# A nanobody against an actinomycete sugar phosphate isomerase/epimerase

The surface covered by this nanobody was an extended stretch of target chain, built around a tryptophan and several aliphatic residues, together with the face of a neighboring helix. The target was a sugar phosphate isomerase/epimerase family protein from Actinomycetes, possibly a single domain of it.

Target sequence: TIVESPEELDRLMALTRIGFCPDTAHLAAGGGDPAALIRRYPDRVRHVHLKDLRRDPLEFLPLGVGQIDFADVRDALVESGYDGWLVVELDSYDGDPRDAAAHSKTFLDRLLATSGAADIRHHPGESR

Starting nanobody: QVQLVESGGGLVQAGDSLRLSCAASGRTSSILAMAWFRQAPGKEREFVAAIGWRRGTPYYADSVRGRFTISKDNAKNTVNLRMNSLKSEDTAIYYCAAFEGKLLILVVSGAFADYWGQGTQVTVSS

Residues are numbered sequentially along each chain, without an antibody numbering scheme. Every structure and outcome here was computed, and none came from an experiment.

At the outset, the binder's CDR3 lay along target residues 84–88, with main-chain hydrogen bonds to Leu86 and Val88, and reached the helix around target Lys105. All three CDRs touched target Trp85. Each candidate was made from the current lead and compared with it.

## CDR3 along the extended stretch and helix

The first candidate carried Phe112→Asp, replacing a ring that rested on the target's Lys105, Leu108 and Asp109. Predicted binding was about the same, and the starting design remained the lead. The candidate could not be placed reliably on the target, so this tie said little about what the aspartate did.

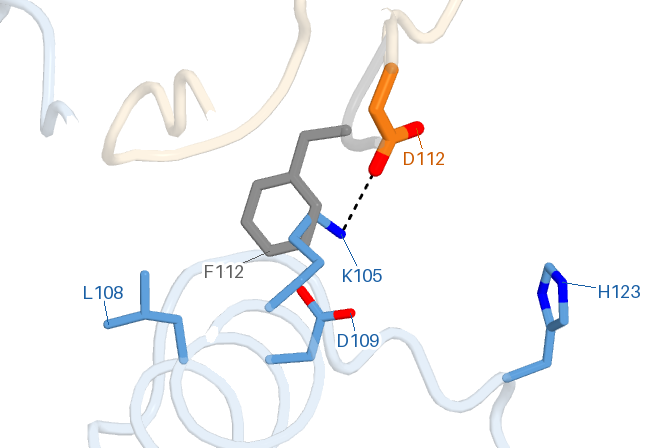
Phe112→Asp near target Lys105, Leu108 and Asp109, with the old side chain in gray, the new one in orange and the target's residues in blue. Throughout, dashed lines are the polar contacts of just the one model drawn; the description keeps to bonds found in a majority of the models.

Leu104→Arg altered a residue that lay against target Gly84 and Trp85 and hydrogen-bonded through its main chain to Leu86. The substitution was predicted to be harmless but brought no gain, and it was not kept. Arginine preserved the Leu86 bond and the Trp85 contact, adding a hydrogen bond to the backbone of target Asp83. The binder shifted, and contacts gained elsewhere may have balanced those lost.

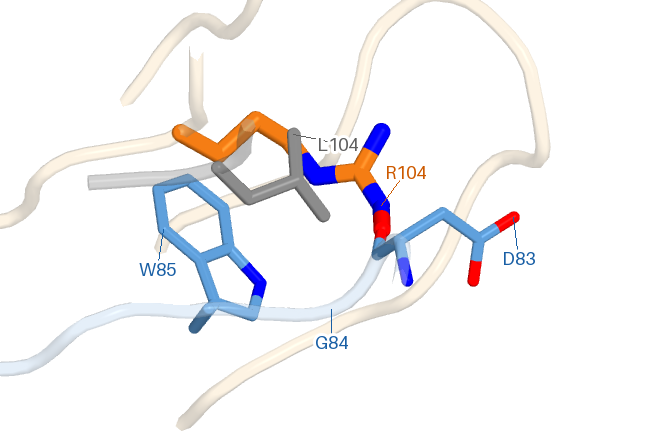
Leu104→Arg beside target Asp83, Gly84 and Trp85.

Leu106→Tyr and Ala111→Arg came together. The leucine had covered target Trp85 and Val87 while its backbone paired with Leu86 and Val88, and the alanine had touched target Lys105. Predicted affinity was lower, and the binding mode became uncertain. Tyrosine may have crowded the backbone pairing, or arginine may have been repelled by the lysine.

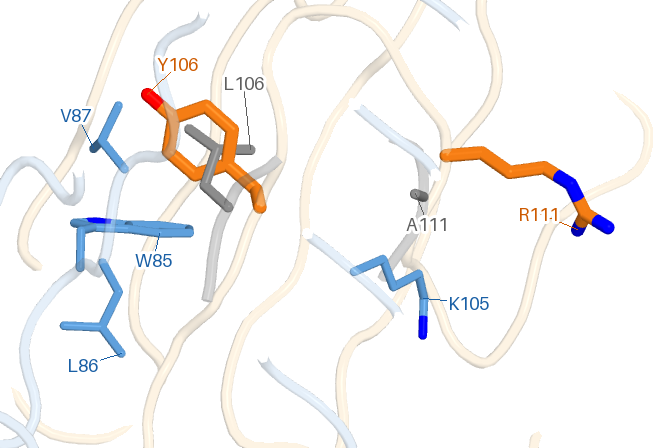
Leu106→Tyr and Ala111→Arg with target Trp85, Leu86, Val87 and Lys105.

In Gly101→Gln with Lys102→Thr, the glycine had no consistent target partner and the lysine only grazed target Ala118. The pair was computed to be unfavorable and left no dependable pose. Lost contacts could hardly explain that, though CDR3 may have needed the glycine's flexibility.

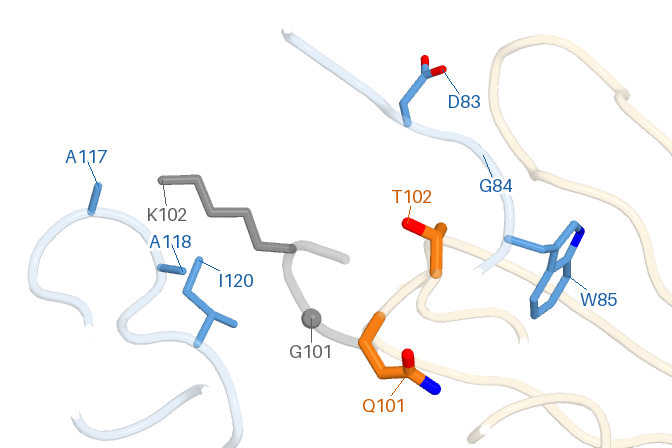
Gly101→Gln and Lys102→Thr, overlaid on the lead's pose, near target Trp85, Ala117 and Ala118.

## CDR2 and the length of CDR3

Trp53→Ser, Thr57→Asn and Val108→Pro changed three peripheral residues. The tryptophan had no regular target contact, the threonine brushed target Trp85, and the valine just reached target Val87 and Val88. Predicted binding was stronger, and this candidate became the current lead. In a shifted pose, Pro108 met target Leu90, while Ser53 and Asn57 contributed little directly and binder Tyr59 left Trp85. Proline may have stiffened CDR3, but the gain could not be assigned to any one substitution.

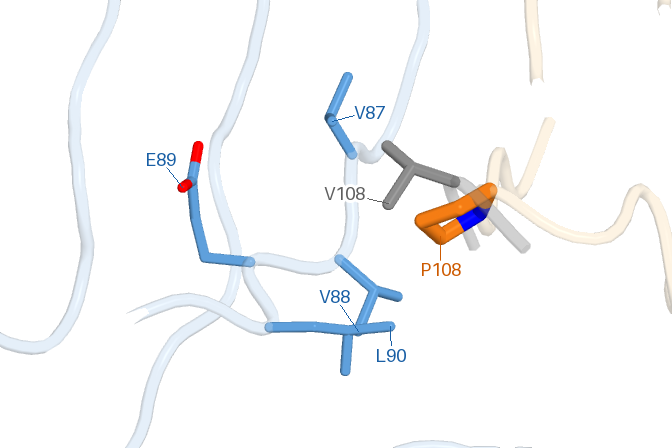
Val108→Pro alongside target Val87, Val88, Glu89 and Leu90.

Next, Leu103→Val was combined with Leu104→Arg. Leu103 had nestled against target Val78 and Leu86, while Leu104 still held Gly84, Trp85 and the Leu86 backbone. This candidate was inferior by the score and had no well-defined placement. Arginine alone had been tolerated, which cast suspicion on the shorter valine, although that earlier test had used a different lead.

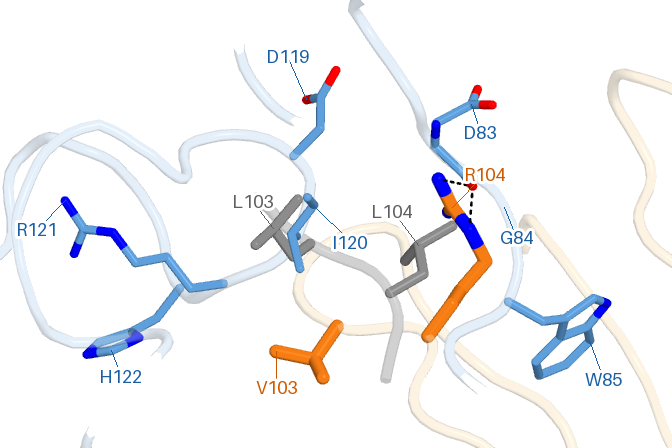
Leu103→Val and Leu104→Arg near target Asp83, Gly84, Trp85 and Ile120.

Ile105→Trp enlarged a side chain that sat against the target's Leu86 and Leu112. It was predicted to be harmful, and the model no longer settled on a pose. An indole was probably too bulky for the space between the extended stretch and the helix.

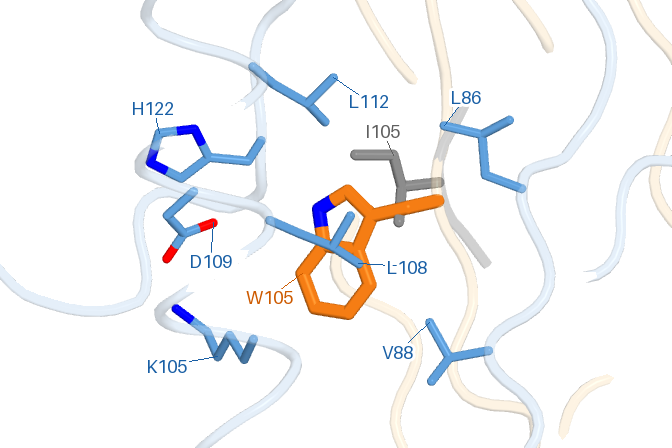
Ile105→Trp among target Leu86, Val88, Leu108 and Leu112.

Ser109→Lys replaced a residue with no lasting hold on the target. Predicted affinity rose, and the lysine was carried forward. Its backbone hydrogen-bonded to target Arg98, while binder Val107 and Phe112 gained contacts with target Ala101 and Ala102, respectively. Some other contacts lapsed, including that of binder Ile105 with target Leu86. The benefit may have come from reseating CDR3 on the helix more than from the charge itself.

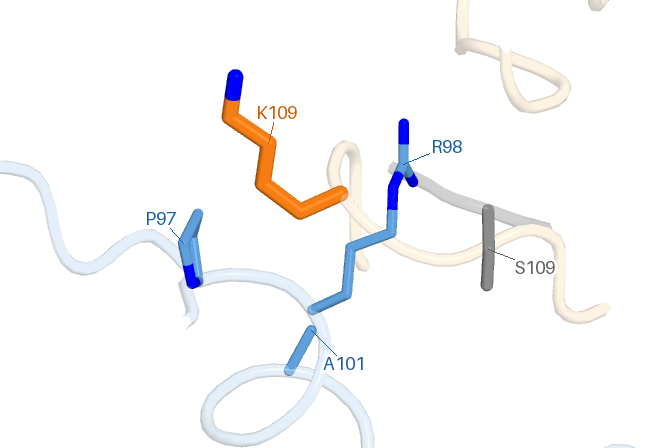
Ser109→Lys, with the previous binder overlaid on the new pose, beside target Pro97, Arg98 and Ala101.

## Target Trp85 and its surroundings

Ala50→Phe and Leu106→Val changed two residues that both touched target Trp85, the leucine also covering Val87 and pairing with the target backbone. Predicted binding was much weaker, with no trustworthy pose. Phenylalanine could have filled the space the tryptophan needed, and valine could have left it poorly covered.

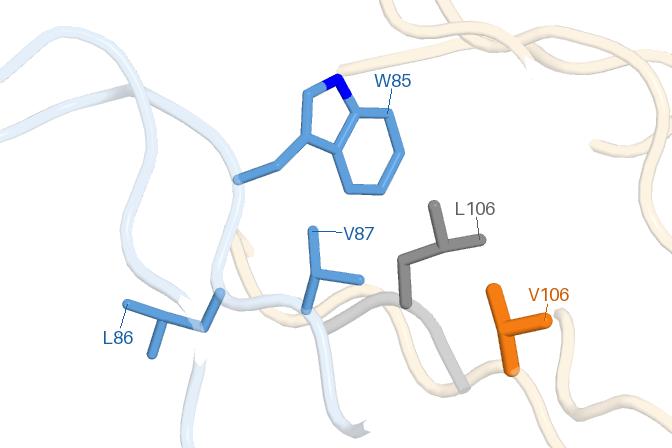
Leu106→Val, overlaid on the lead's pose, with target Trp85, Leu86 and Val87.

Phe112→Ala removed the ring that now lay on target Ala102 and Lys105. On its own, this was computed to be strongly unfavorable, and the binder lost its defined position. The ring probably anchored this end of CDR3 on the helix. Aspartate had also left the pose uncertain, and its tie may have meant that the starting design had less to lose.

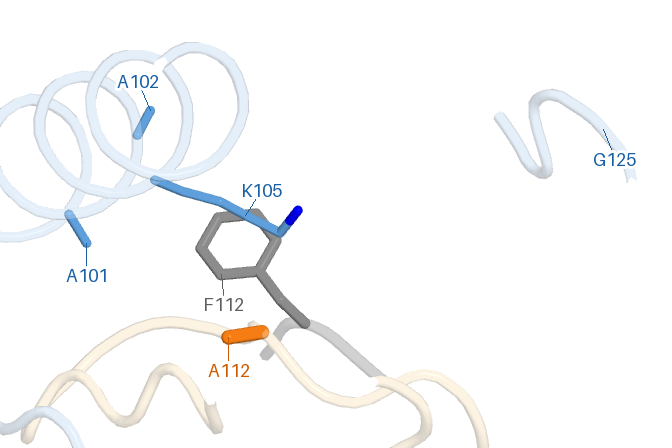
Phe112→Ala facing target Ala101, Ala102 and Lys105.

Leu104→Pro acted on a residue that touched target Trp85 and was bonded to the Leu86 backbone. The substitution was predicted to be helpful and passed into the lead. Proline kept both interactions and also reached target Gly84, while binder Tyr59 picked up target His49. Leucine, arginine and proline all supported the main-chain bond, so proline's advantage plausibly lay in holding the backbone in a suitable shape.

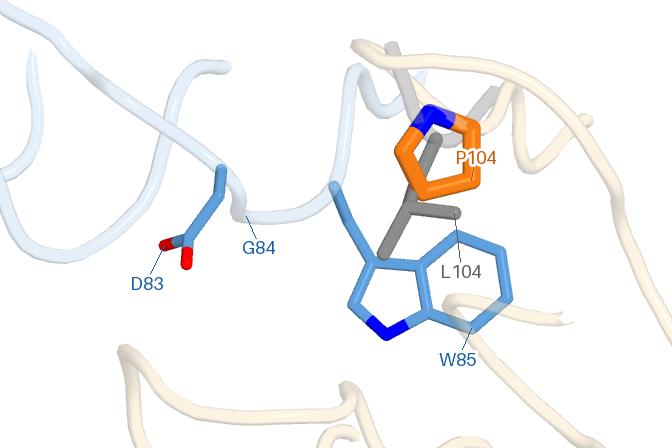
Leu104→Pro beside target Asp83, Gly84 and Trp85.

Ala33→Val, Arg55→Trp and Val107→Met followed. The alanine had contacted target Trp85, the arginine had skimmed target Pro42, Val45, Gly81 and Asp83, and the valine had lain on target Val88, Ala101 and Lys105. The result was far inferior by the score. Trp55 hydrogen-bonded to Asp83 and Met107 added target Ser104, but although Val33 still touched Trp85, binder Ala50 and Phe99 no longer did. The larger valine may have disturbed the tryptophan's seat, though its effect was not isolated.

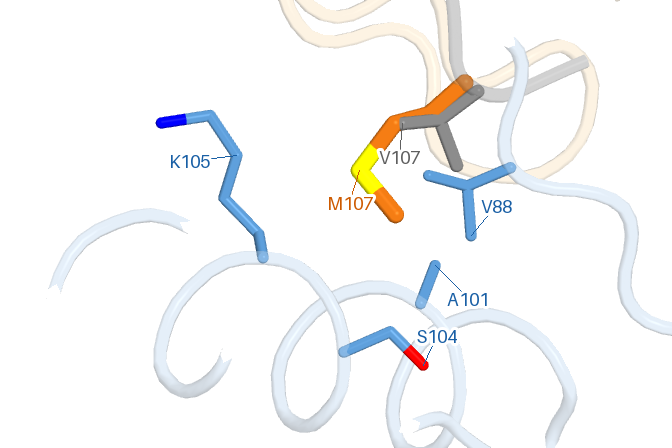
Val107→Met with target Val88, Ala101, Ser104 and Lys105.

Asn57→Ser shortened a residue that by now leaned on target His47 and hydrogen-bonded to it through the binder's backbone. Predicted affinity was essentially unchanged, so the lead kept asparagine. Serine made the same contacts, as suited a bond that needed no particular side chain, although binder Tyr59 lost target His49.

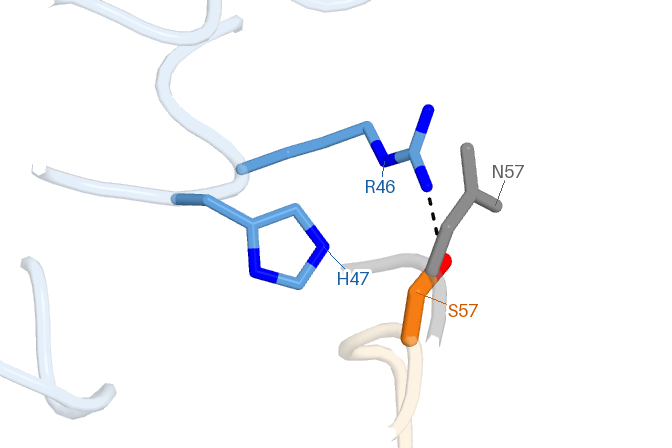
Asn57→Ser next to target Arg46 and His47.

Another candidate joined Tyr59→Val, Phe99→Leu and Pro104→Ile. The tyrosine had touched target His49 and Val87 and hydrogen-bonded to Glu89, the phenylalanine had touched target Trp85, and the proline had held Gly84, Trp85 and Leu86. Together they were predicted to be very harmful. The binder shifted, with Val59 on target His47 and Trp85, Leu99 still on Trp85, and Ile104 on target Leu86 and Leu108. Position 104 lost its main-chain bond, and binder Leu103 lost its hydrophobic partners. CDR3 had apparently slipped out of register, and losing the Glu89 bond may have added to the cost.

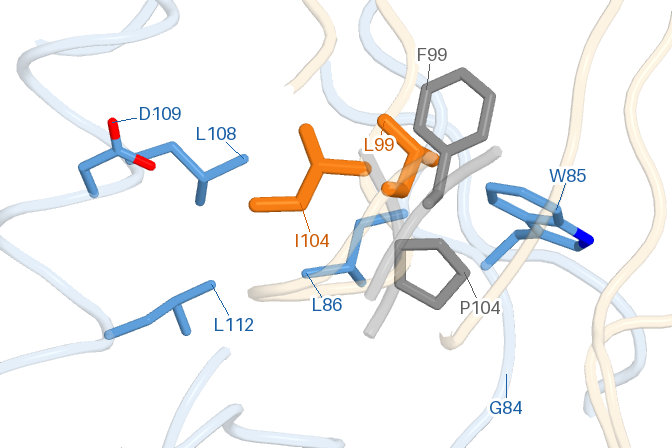
Pro104→Ile and Phe99→Leu around target Gly84, Trp85, Leu86 and Leu108.

Phe99→Trp, Leu103→Ile and Leu106→Gly also came as a set. Phe99 had met target Trp85, Leu103 had lain against target Tyr82, Leu86 and Leu112, and Leu106 had sat over Trp85 and Val87. Predicted affinity fell sharply, and no pose could be trusted. Glycine would have removed hydrophobic cover and loosened the paired backbone, but the other two substitutions could have contributed.

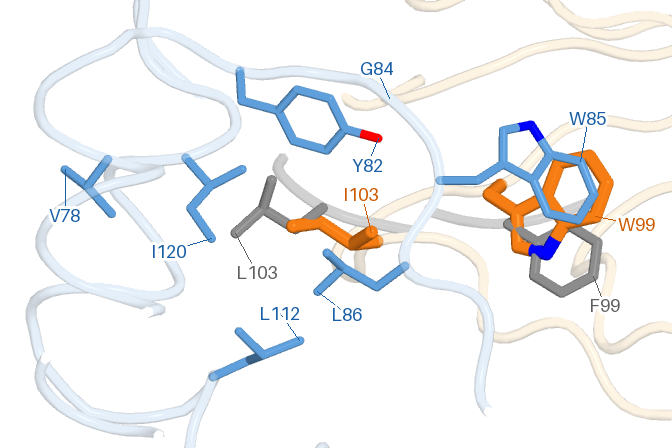
Leu103→Ile and Phe99→Trp with target Val78, Tyr82, Trp85, Leu86 and Leu112.

## CDR2 and CDR3 on either side of the extended stretch

Ile51→Pro was paired with Val107→Tyr. The isoleucine had only glanced off target Trp85, whereas the valine contacted target Val88, Ala101 and Lys105. The pair was computed to be favorable and became the current lead. The Pro51 backbone hydrogen-bonded to Trp85, and Tyr107 spread across Val88, Ser104 and Lys105. Binder Ala35 also reached Trp85, and Arg55 bonded to target Ser80 and Asp83, although a few CDR3 contacts were lost. Either a reshaped CDR2 or broader cover of the helix could have accounted for the gain.

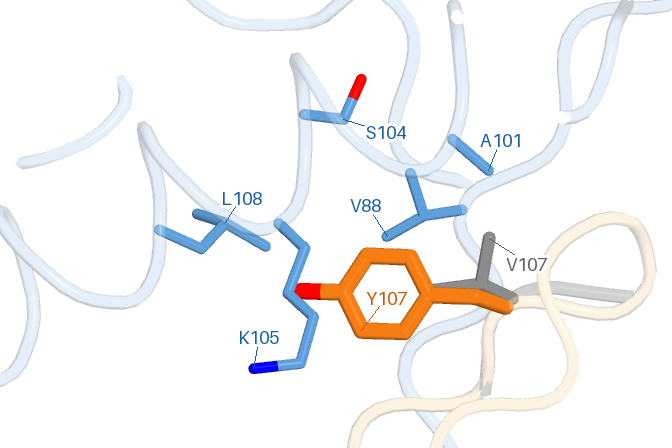
Val107→Tyr against target Val88, Ala101, Ser104, Lys105 and Leu108.

Phe99→Thr took an aromatic ring away from target Trp85. Predicted binding hardly moved, and the lead retained phenylalanine. Threonine made no persistent target contact, suggesting that the other residues around the tryptophan were enough in this design.

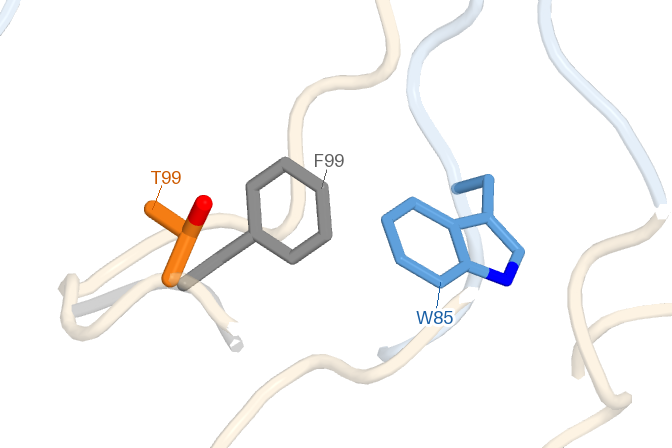
Phe99→Thr beside target Trp85.

Ser53→Asn, Gly56→Leu and Leu106→Lys were tried together. The serine now hydrogen-bonded to both the backbone and side chain of target Asp83, and the glycine lightly touched target Arg46 and residues 82–84. The leucine still covered Trp85 and Val87. Predicted binding was far weaker, and the pose became unreliable. A charge on that hydrophobic patch was one plausible cause, and crowding of CDR2 near Asp83 was another.

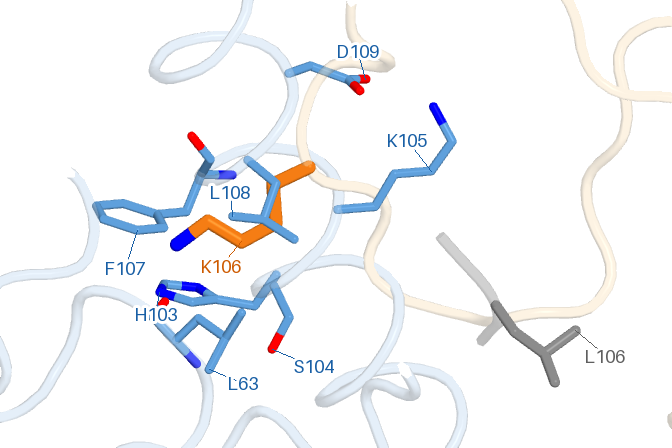
Leu106→Lys, overlaid on the lead's pose, with target Leu63, Ser104, Lys105 and Leu108.

## What the target wants from a binder

The best design overall was the lead that emerged from Ile51→Pro and Val107→Tyr, which also carried Trp53→Ser, Thr57→Asn, Leu104→Pro, Val108→Pro and Ser109→Lys. Its predicted binding was much stronger than that of the starting nanobody, and its interface was modelled with confidence.

Final nanobody: QVQLVESGGGLVQAGDSLRLSCAASGRTSSILAMAWFRQAPGKEREFVAAPGSRRGNPYYADSVRGRFTISKDNAKNTVNLRMNSLKSEDTAIYYCAAFEGKLPILYPKGAFADYWGQGTQVTVSS

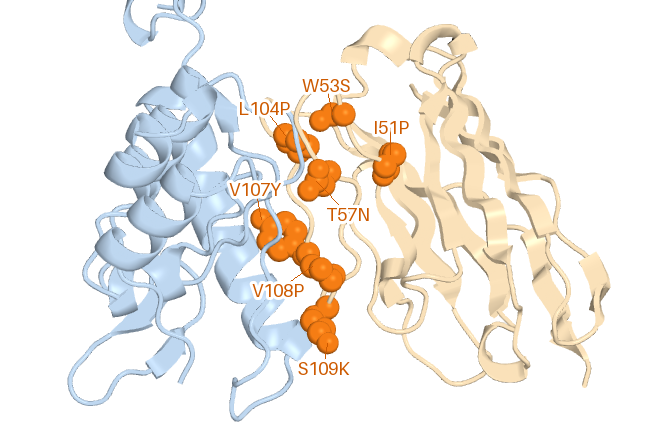
The whole final complex, with the target in pale blue, the binder in pale orange and the side chains that differ from the start as orange spheres.

The predictions favored a CDR3 paired by its backbone with target Leu86 and Val88, with proline at binder position 104 and medium-sized aliphatic residues at 103, 105 and 106. Every candidate that replaced Leu106 fared worse, although each carried other substitutions too. Target Trp85 sat among the binder's small Ala33, Ala35 and Ala50, with a backbone bond from Pro51, while the ring at 99 appeared dispensable.

On the target helix, the models favored aromatic cover from binder Phe112 and, with less direct evidence, Tyr107. The rim of the final interface was polar. Binder Ser53 and Arg55 bonded to target Asp83, binder Tyr59 and Lys109 engaged target Glu89, and framework Glu44 formed a salt bridge with target Arg98. Position 57 accepted asparagine or serine.

The clearest things to avoid, by these predictions, were tryptophan at binder position 105 and alanine at 112. The combined substitutions also argued, less firmly, against enlarging Ala33 or Ala50, replacing Leu103 or Leu106, or disturbing the main-chain pairing with the target.